# Fitting a minibinder to a STAS domain

How does a small protein hold on to a helical surface that is part oily and part charged? This site, on a STAS domain-containing protein from Rhodospirillales, mixes leucines and alanines with glutamines, arginines and acidic residues. A binder has to cover the nonpolar parts without burying polar groups that then find no partner.

Target sequence: MEIKDNNGRLEVELPGIVDLIAAGELRDLMLDALAKDSAADLILRGQAVDRICTAAIQVILAGVPAFRTAARRLEIEDATHMLEASFRQLGLGEDFDNFLVIA

Starting minibinder, 83 residues: SNISIFELLVLMEKSKDPEIKKLRKKVKKKLIDLLPEGFKSGEMDLEEDNDDPYDNSKFMKKVKKEILKDLGISESLIEYLEQ

The predicted pose of the binder on its target:
Amino acid sequence: MEIKDNNGRLEVELPGIVDLIAAGELRDLMLDALAKDSAADLILRGQAVDRICTAAIQVILAGVPAFRTAARRLEIEDATHMLEASFRQLGLGEDFDNFLVIA
Amino acid sequence: SNISIFELLVLMEKSKDPEIKKLRKKVKKKLIDLLPEGFKSGEMDLEEDNDDPYDNSKFMKKVKKEILKDLGISESLIEYLEQ
Repeated sequence: MEIKDNNGRLEVELPGIVDLIAAGELRDLMLDALAKDSAADLILRGQAVDRICTAAIQVILAGVPAFRTAARRLEIEDATHMLEASFRQLGLGEDFDNFLVIA
Repeated sequence: SNISIFELLVLMEKSKDPEIKKLRKKVKKKLIDLLPEGFKSGEMDLEEDNDDPYDNSKFMKKVKKEILKDLGISESLIEYLEQ
């Protein structure tokens, strides 16, 4: 998993299984992105996600205010139904709706 | 009660009481605002991928305790919501 610069947008492709290892990688990528002297938003591309663990959801939730403090956004594009359902299972359905990019 | 903060959010979401709905928004805001602390400190619990969707890690227990204290949410309120 890696950050790709797509025309001034930083993007990360989430894997099909976002497990504990992937959660740690995502956290490290977010911290690296925040450490750079950049104003770019971070986009998590969710089209491949079949399953996500709670630790990874915690990382995503922590990223929201962390990026906001840097005057940047953390957003999710192309989320699967399974990704959305995992947030709703934790009572975070409204927060998930607010994270989605409205093109 | 030993429920996770996420279980509490789910219980509050099911309530029809408008005061509980208001309180839930405050709980959620505090949760989101406190998570970056664990992110930066390395305390965020990434130890175990398990089948419990409401994983109640040491870090998340600390976050829950602070939120309940700050918002004055008692164990009796939690017990009420569990009914």

Every structure here is computed, and every verdict on binding is inferred from those structures, with nothing measured. Each variant is compared with the parent sequence, the best design up to that point. All swaps are in the binder.

## Y54Q and M60K

The binder's loop residue Tyr54 lies against target Leu90 and hydrogen-bonds to the backbone of target Gln89. Met60, in helix 3, rests on target Gln58. Would you expect Y54Q with M60K to loosen the hold?

Result: Yes, it is predicted to loosen, and the parent stays. The variant cannot be placed reliably on the target. Making both side chains more polar may cost nonpolar contact, but neither swap can be blamed separately.

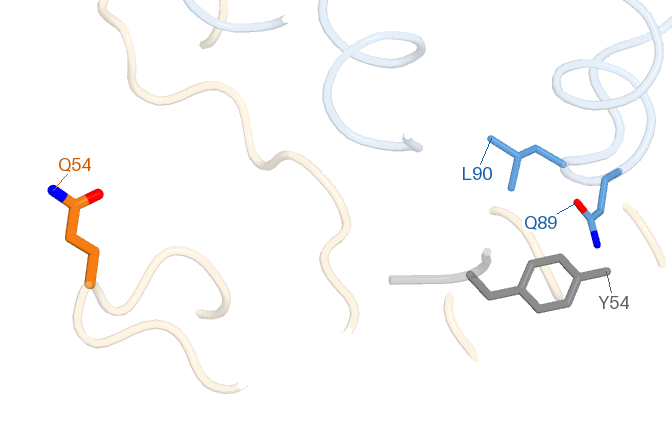
Y54Q overlaid on the parent's pose near target Gln89 and Leu90, with the old side chain gray, the new one orange and target residues blue. These views use one predicted model apiece and draw its polar contacts as dashes; only those that persist from model to model count as bonds in the text.

## R24F

Arg24, in binder helix 2, hydrogen-bonds to the backbone of target Gly91. Suppose R24F were present. Would this become a poorer binder?

Result: No, a better one by prediction, and R24F joins the parent sequence. Phe24 only grazes Gly91, while the binder's Glu13 now settles against that glycine. The gain may owe more to removing arginine, or to this local adjustment, than to the ring.

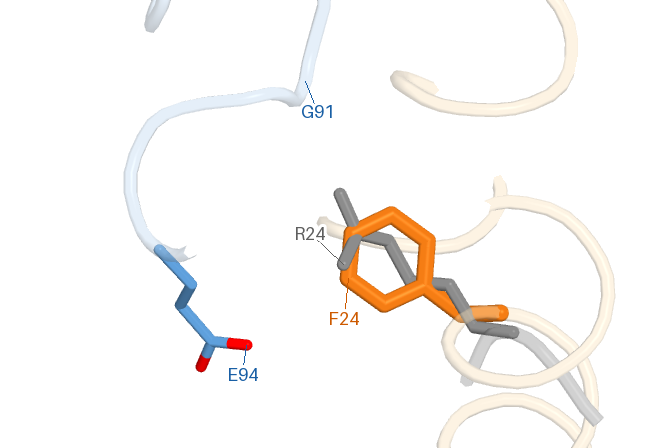
R24F beside target Gly91 and Glu94.

## E13R

Glu13, in binder helix 1, now rests on target Gly91. Is E13R deleterious to binding?

Result: Yes, severely so in the prediction, and Glu13 stays. No dependable binding pose emerges. Target Arg88 is nearby, so repulsion between positive charges is a plausible cause, as is crowding by the longer side chain.

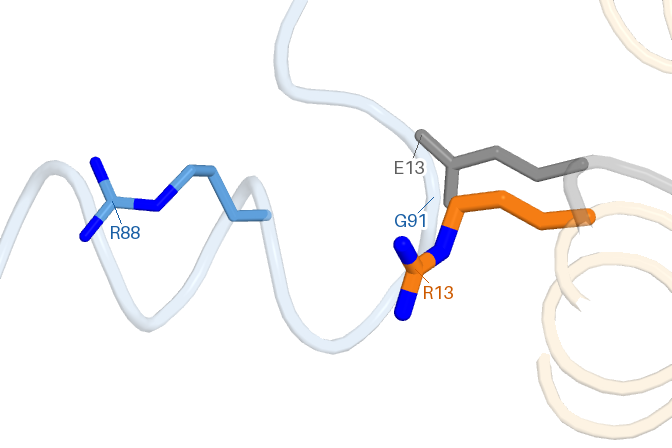
E13R near target Arg88 and Gly91.

## K40L and Y54F

Lys40, in binder helix 2, has no lasting contact with the target. In the current parent, Tyr54 touches only target Leu90. Would K40L with Y54F be a step backward?

Result: No, a predicted step forward, and both swaps are kept. Leu40 reaches target Ala62, Phe54 stays on Leu90, and the binder's Pro53 picks up target Gln89. Added nonpolar contact could help, as could shedding a hydroxyl that has no target partner. The credit belongs to the pair.

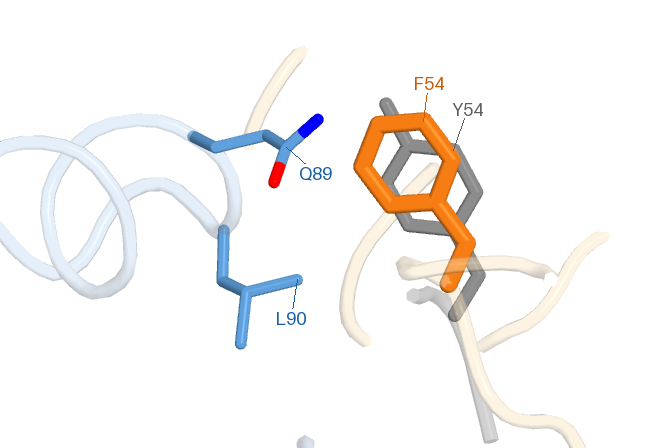
Y54F beside target Gln89 and Leu90.

## P36A

Pro36, in binder helix 2, sits against target Ala62 and Pro65. If P36A were the only difference from the parent, would binding remain the same?

Result: No, it is predicted to increase, and Ala36 is carried forward. Alanine keeps the same partners, while the binder's Leu35 gains target Gln58 and its Phe39 gains target Leu34 and Ala66. Proline lacks the backbone NH that a helix uses for hydrogen bonding, so replacing it probably lets this stretch seat more closely.

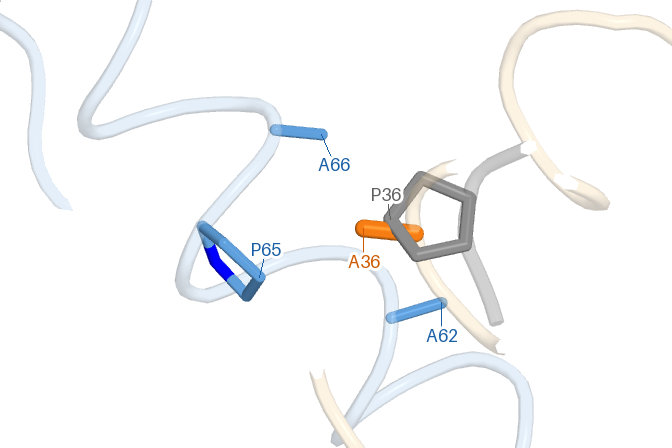
P36A with target Ala62, Pro65 and Ala66.

## E82K

Glu82, in binder helix 4, makes no regular contact with the target. Would you expect E82K to loosen the hold?

Result: No, the modelled hold is essentially unchanged, and the parent stays. Lys82 also lies clear of the target, which probably explains why reversing the charge matters so little.

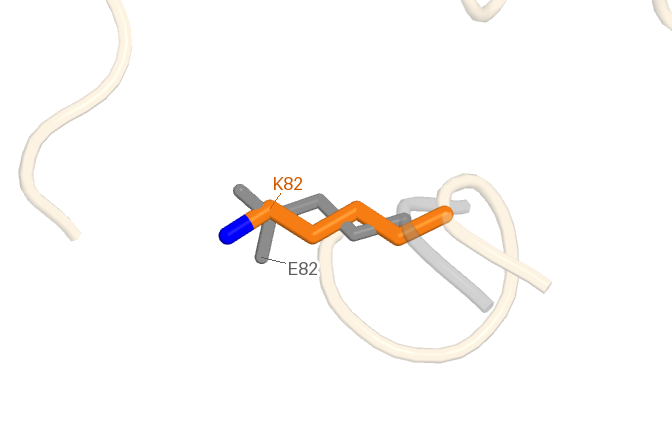
E82K, with no target residue close enough to draw.

## L40A and E47M

The binder's Leu40 now leans on target Ala66, and its loop residue Glu47 brushes target Leu20. Suppose L40A and E47M were present. Would this become a poorer binder?

Result: Yes, a poorer one is predicted, so neither swap is kept. Ala40 falls short of the target, and Met47 does no more than brush Leu20. The lost contact may contribute, but so may the lost charge at position 47.

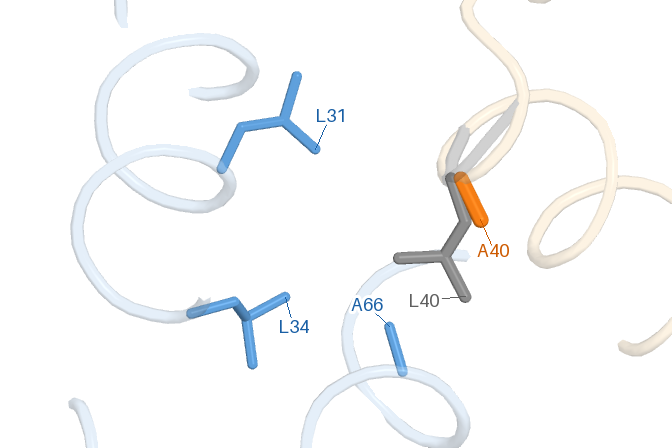
L40A near target Leu31, Leu34 and Ala66.

## F6Y and L40E

Phe6, in binder helix 1, nestles among target Thr54, Gln58, Leu90 and Leu92, while Leu40 touches target Ala66. Is F6Y with L40E deleterious?

Result: No, the pair is predicted to be neutral, and the parent stays. Tyr6 keeps the ring's partners and adds a hydrogen bond to Gln58. Glu40 only skims Ala66, and the binder's Leu46 gains target Leu20. Gains and losses may cancel, or both positions may simply be tolerant.

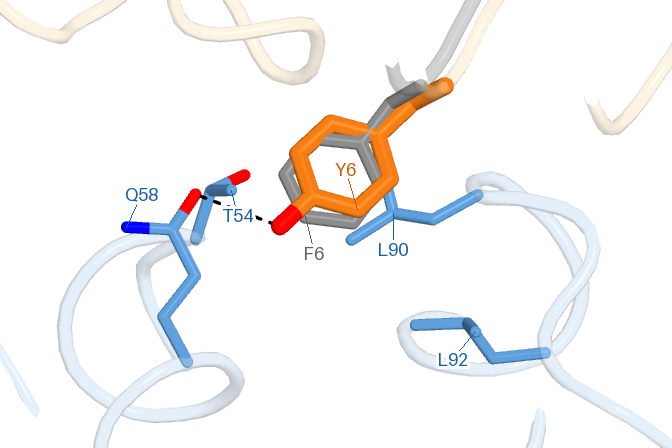
F6Y among target Thr54, Gln58, Leu90 and Leu92.

## I20V and D45E

Neither Ile20, in binder helix 2, nor the loop residue Asp45 engages the target consistently. Would I20V with D45E be a step backward?

Result: No, the prediction is more like standing still, and neither is adopted. The new residues also stay off the target. The binder's Leu35 loses target Gln58 and its Met44 loses target Val59, apparently at little cost.

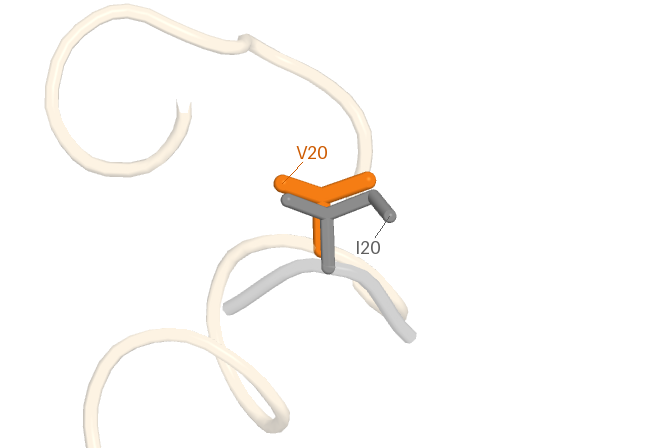
I20V, with no target residue within drawing range.

## V27A

Val27, in binder helix 2, has no persistent target partner. If V27A were the only difference, would binding remain the same?

Result: Yes, computed binding stays about level, and the parent is retained. Ala27 makes no contact either, so the trimmed methyl groups seem to add little to the interface.

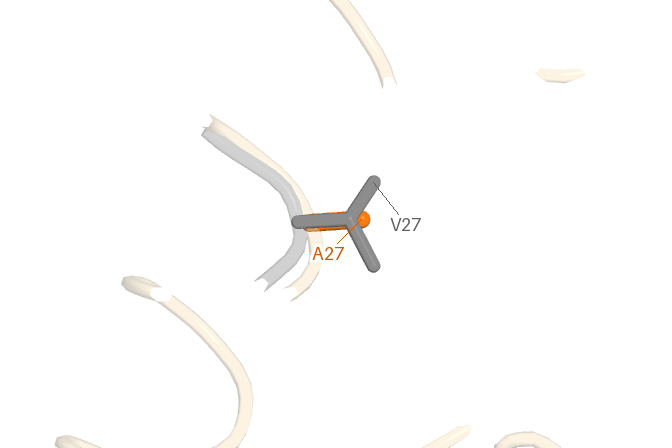
V27A, with no target residue near enough to show.

## L35A

Leu35, in binder helix 2, spans target Gln58, Leu61 and Ala62. Would you expect L35A to loosen the hold?

Result: Yes, it loosens in the model, so Leu35 stays. Alanine reaches only Ala62. Leucine's branched end probably covers nonpolar surface along the target helix that a lone methyl group leaves bare.

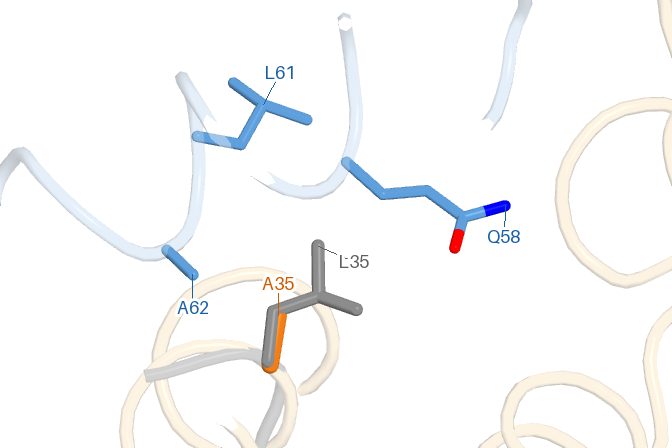
L35A facing target Gln58, Leu61 and Ala62.

## D55N

The binder's loop residue Asp55 lies against target Thr54. Suppose D55N were present. Would this become a poorer binder?

Result: No, it is predicted to be about as good as before, and the parent stays. Asn55 has nearly the same shape and keeps the contact, suggesting that the negative charge is dispensable.

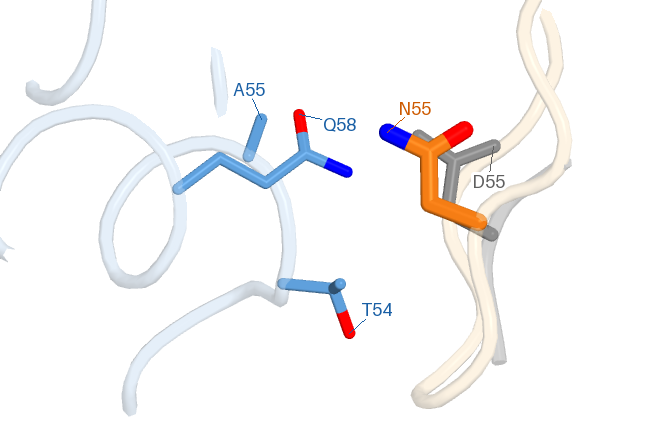
D55N near target Thr54, Ala55 and Gln58.

## F6L and A36P

The binder's Phe6 contacts target Thr54, Gln58, Leu90 and Leu92, and its Ala36 contacts target Ala62 and Pro65. Is F6L with A36P deleterious?

Result: Yes, predicted binding falls sharply, and both swaps are dropped. Leu6 retains only Leu90, and Pro36 only Pro65. The contacts that the binder's Leu35 and Phe39 gained with P36A disappear. That points toward the returning proline, although the smaller residue at position 6 may share the cost.

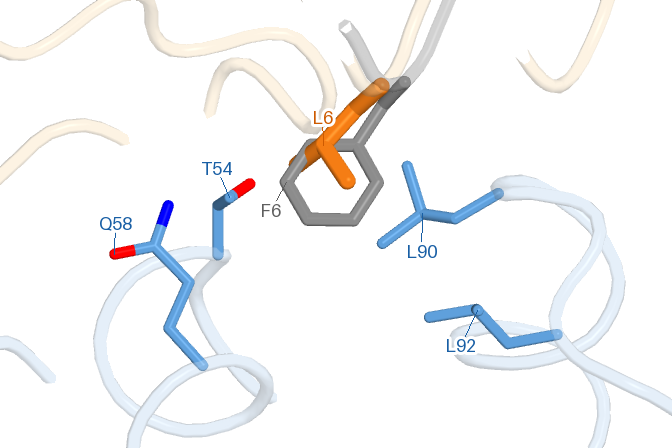
F6L with target Thr54, Gln58, Leu90 and Leu92.

## K28F and P53V

Lys28, in binder helix 2, lies against target Leu92 and Asp95 and forms salt bridges with target Glu94 and Asp95. The binder's loop residue Pro53 makes a backbone hydrogen bond to target Thr54. Would K28F with P53V be a step backward?

Result: Yes, a large one by prediction, and the parent stays. Phe28 touches target Leu92 and Phe99 but cannot form salt bridges, and Val53 loses the hydrogen bond. The binder's Lys25 takes up Asp95 and its Met44 gains target Ala62, but its Phe6 slips off Thr54 and both Phe6 and Leu35 leave target Gln58. Lost charge pairing, a reshaped loop or both could be responsible.

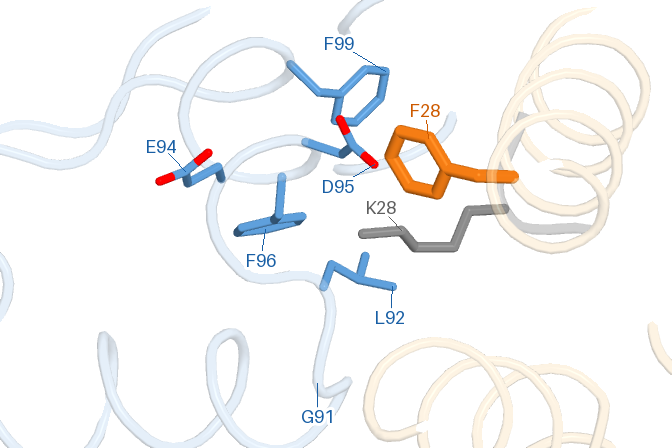
K28F near target Gly91, Leu92, Glu94, Asp95, Phe96 and Phe99.

## D33S

Asp33, in binder helix 2, makes glancing contact with target Pro65. If D33S were the only difference, would binding remain the same?

Result: Yes, modelled binding is much the same, and the parent is unchanged. Ser33 gives up the contact, which was probably worth little.

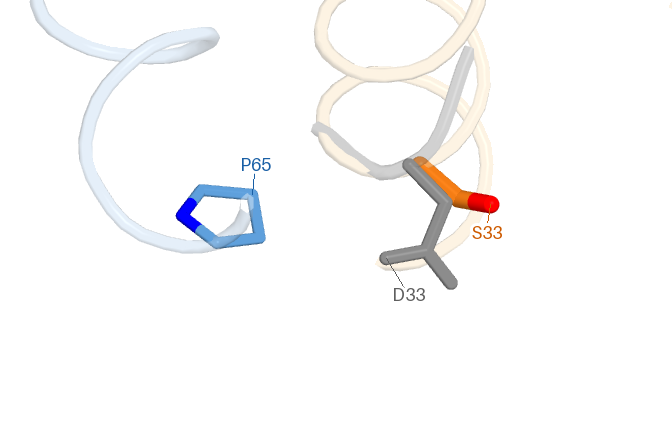
D33S near target Pro65.

## D33E

The same Asp33, just touching target Pro65, is now lengthened with its charge intact. Would you expect D33E to loosen the hold?

Result: No, the predicted hold is about the same, so Asp33 remains. Glu33 finds no stable partner. With serine also tolerated, this position appears peripheral.

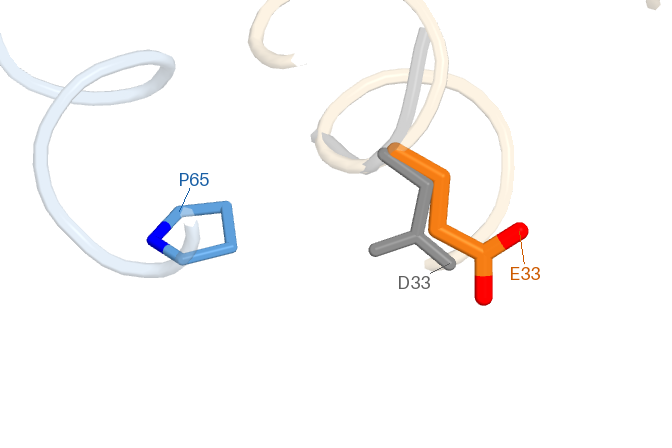
D33E near target Pro65.

## F6Y and F24A

The binder's Phe6 sits among target Thr54, Gln58, Leu90 and Leu92, and its Phe24 grazes target Gly91. Suppose F6Y and F24A were present. Would this become a poorer binder?

Result: No, it is predicted to be about as good, and the parent stays. Tyr6 again adds a hydrogen bond to Gln58, while Ala24 leaves the target. The binder's Val10 loses target Leu90, its Met44 and Leu46 lose target Val59, and its Glu13 nears the like-charged target Glu94. Unless tyrosine masks a loss, the ring at position 24 seems unnecessary.

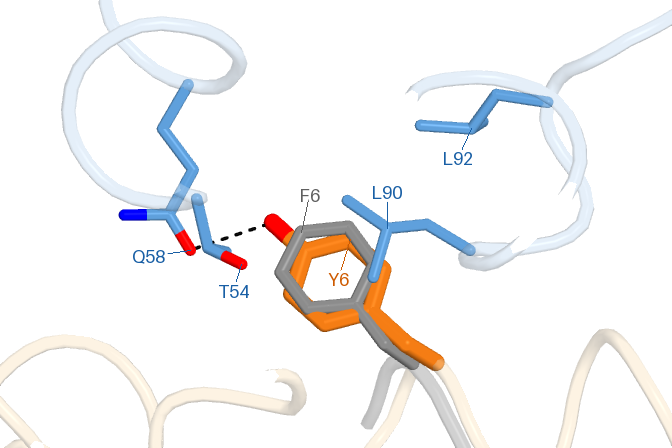
F6Y beside target Thr54, Gln58, Leu90 and Leu92.

## F6L

The binder's Phe6, against target Thr54, Gln58, Leu90 and Leu92, is now swapped with Ala36 left in place. Is F6L alone deleterious?

Result: No, it is predicted to be neutral, and Phe6 stays. Leu6 only skims Thr54 and Gln58, so the contacts do not explain this tolerance. The earlier sharp drop therefore seems to reflect A36P, alone or in combination with F6L.

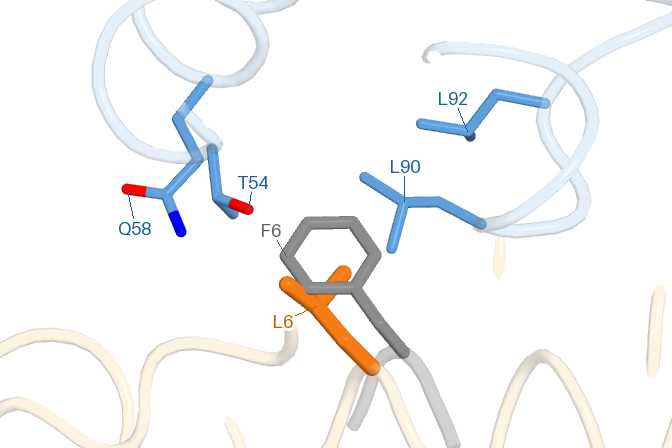
F6L among target Thr54, Gln58, Leu90 and Leu92.

## The resulting design

The best design carries R24F, P36A, K40L and Y54F. It is predicted to bind far better than the starting design, with a confidently modelled interface.

Final sequence: SNISIFELLVLMEKSKDPEIKKLFKKVKKKLIDLLAEGFLSGEMDLEEDNDDPFDNSKFMKKVKKEILKDLGISESLIEYLEQ

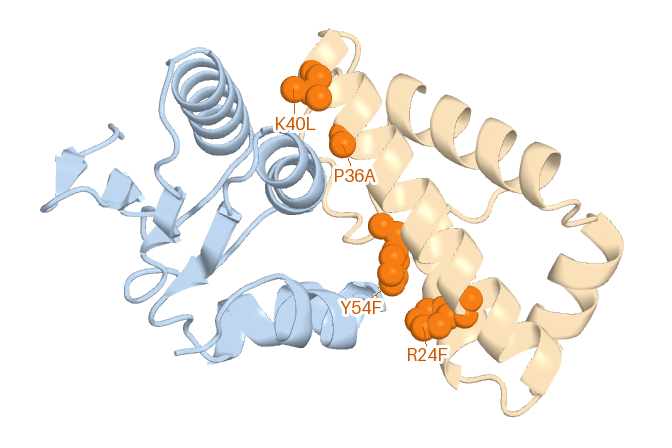
The final complex, with the target pale blue, the binder pale orange and side chains that differ from the start as orange spheres.

## What this target wants

The predictions favor a close nonpolar fit between binder helix 2 and the target surface from Gln58 to Ala66. Binder position 35 wants leucine's reach, and position 36 does better with alanine than proline. The binder's Ile32, Phe39, Met44 and Leu46 extend this surface, though none was varied. Leu40 is a reasonable choice, with its own contribution uncertain.

Around target Leu90, the models place the binder's Phe6, Val10 and Phe54. Position 6 also accepts tyrosine or leucine. Phenylalanine is the best-supported choice at position 54, and making positions 54 and 60 more polar together is disfavored.

At the charged edge, the predictions favor keeping the binder's Lys28 against target Glu94 and Asp95, along with its Pro53 at target Thr54, although these were only changed together. They disfavor arginine near target Gly91, strongly at binder position 13 and more moderately at 24. Binder positions 20, 27, 33, 45, 55 and 82 tolerate the swaps tried, with no predicted gain.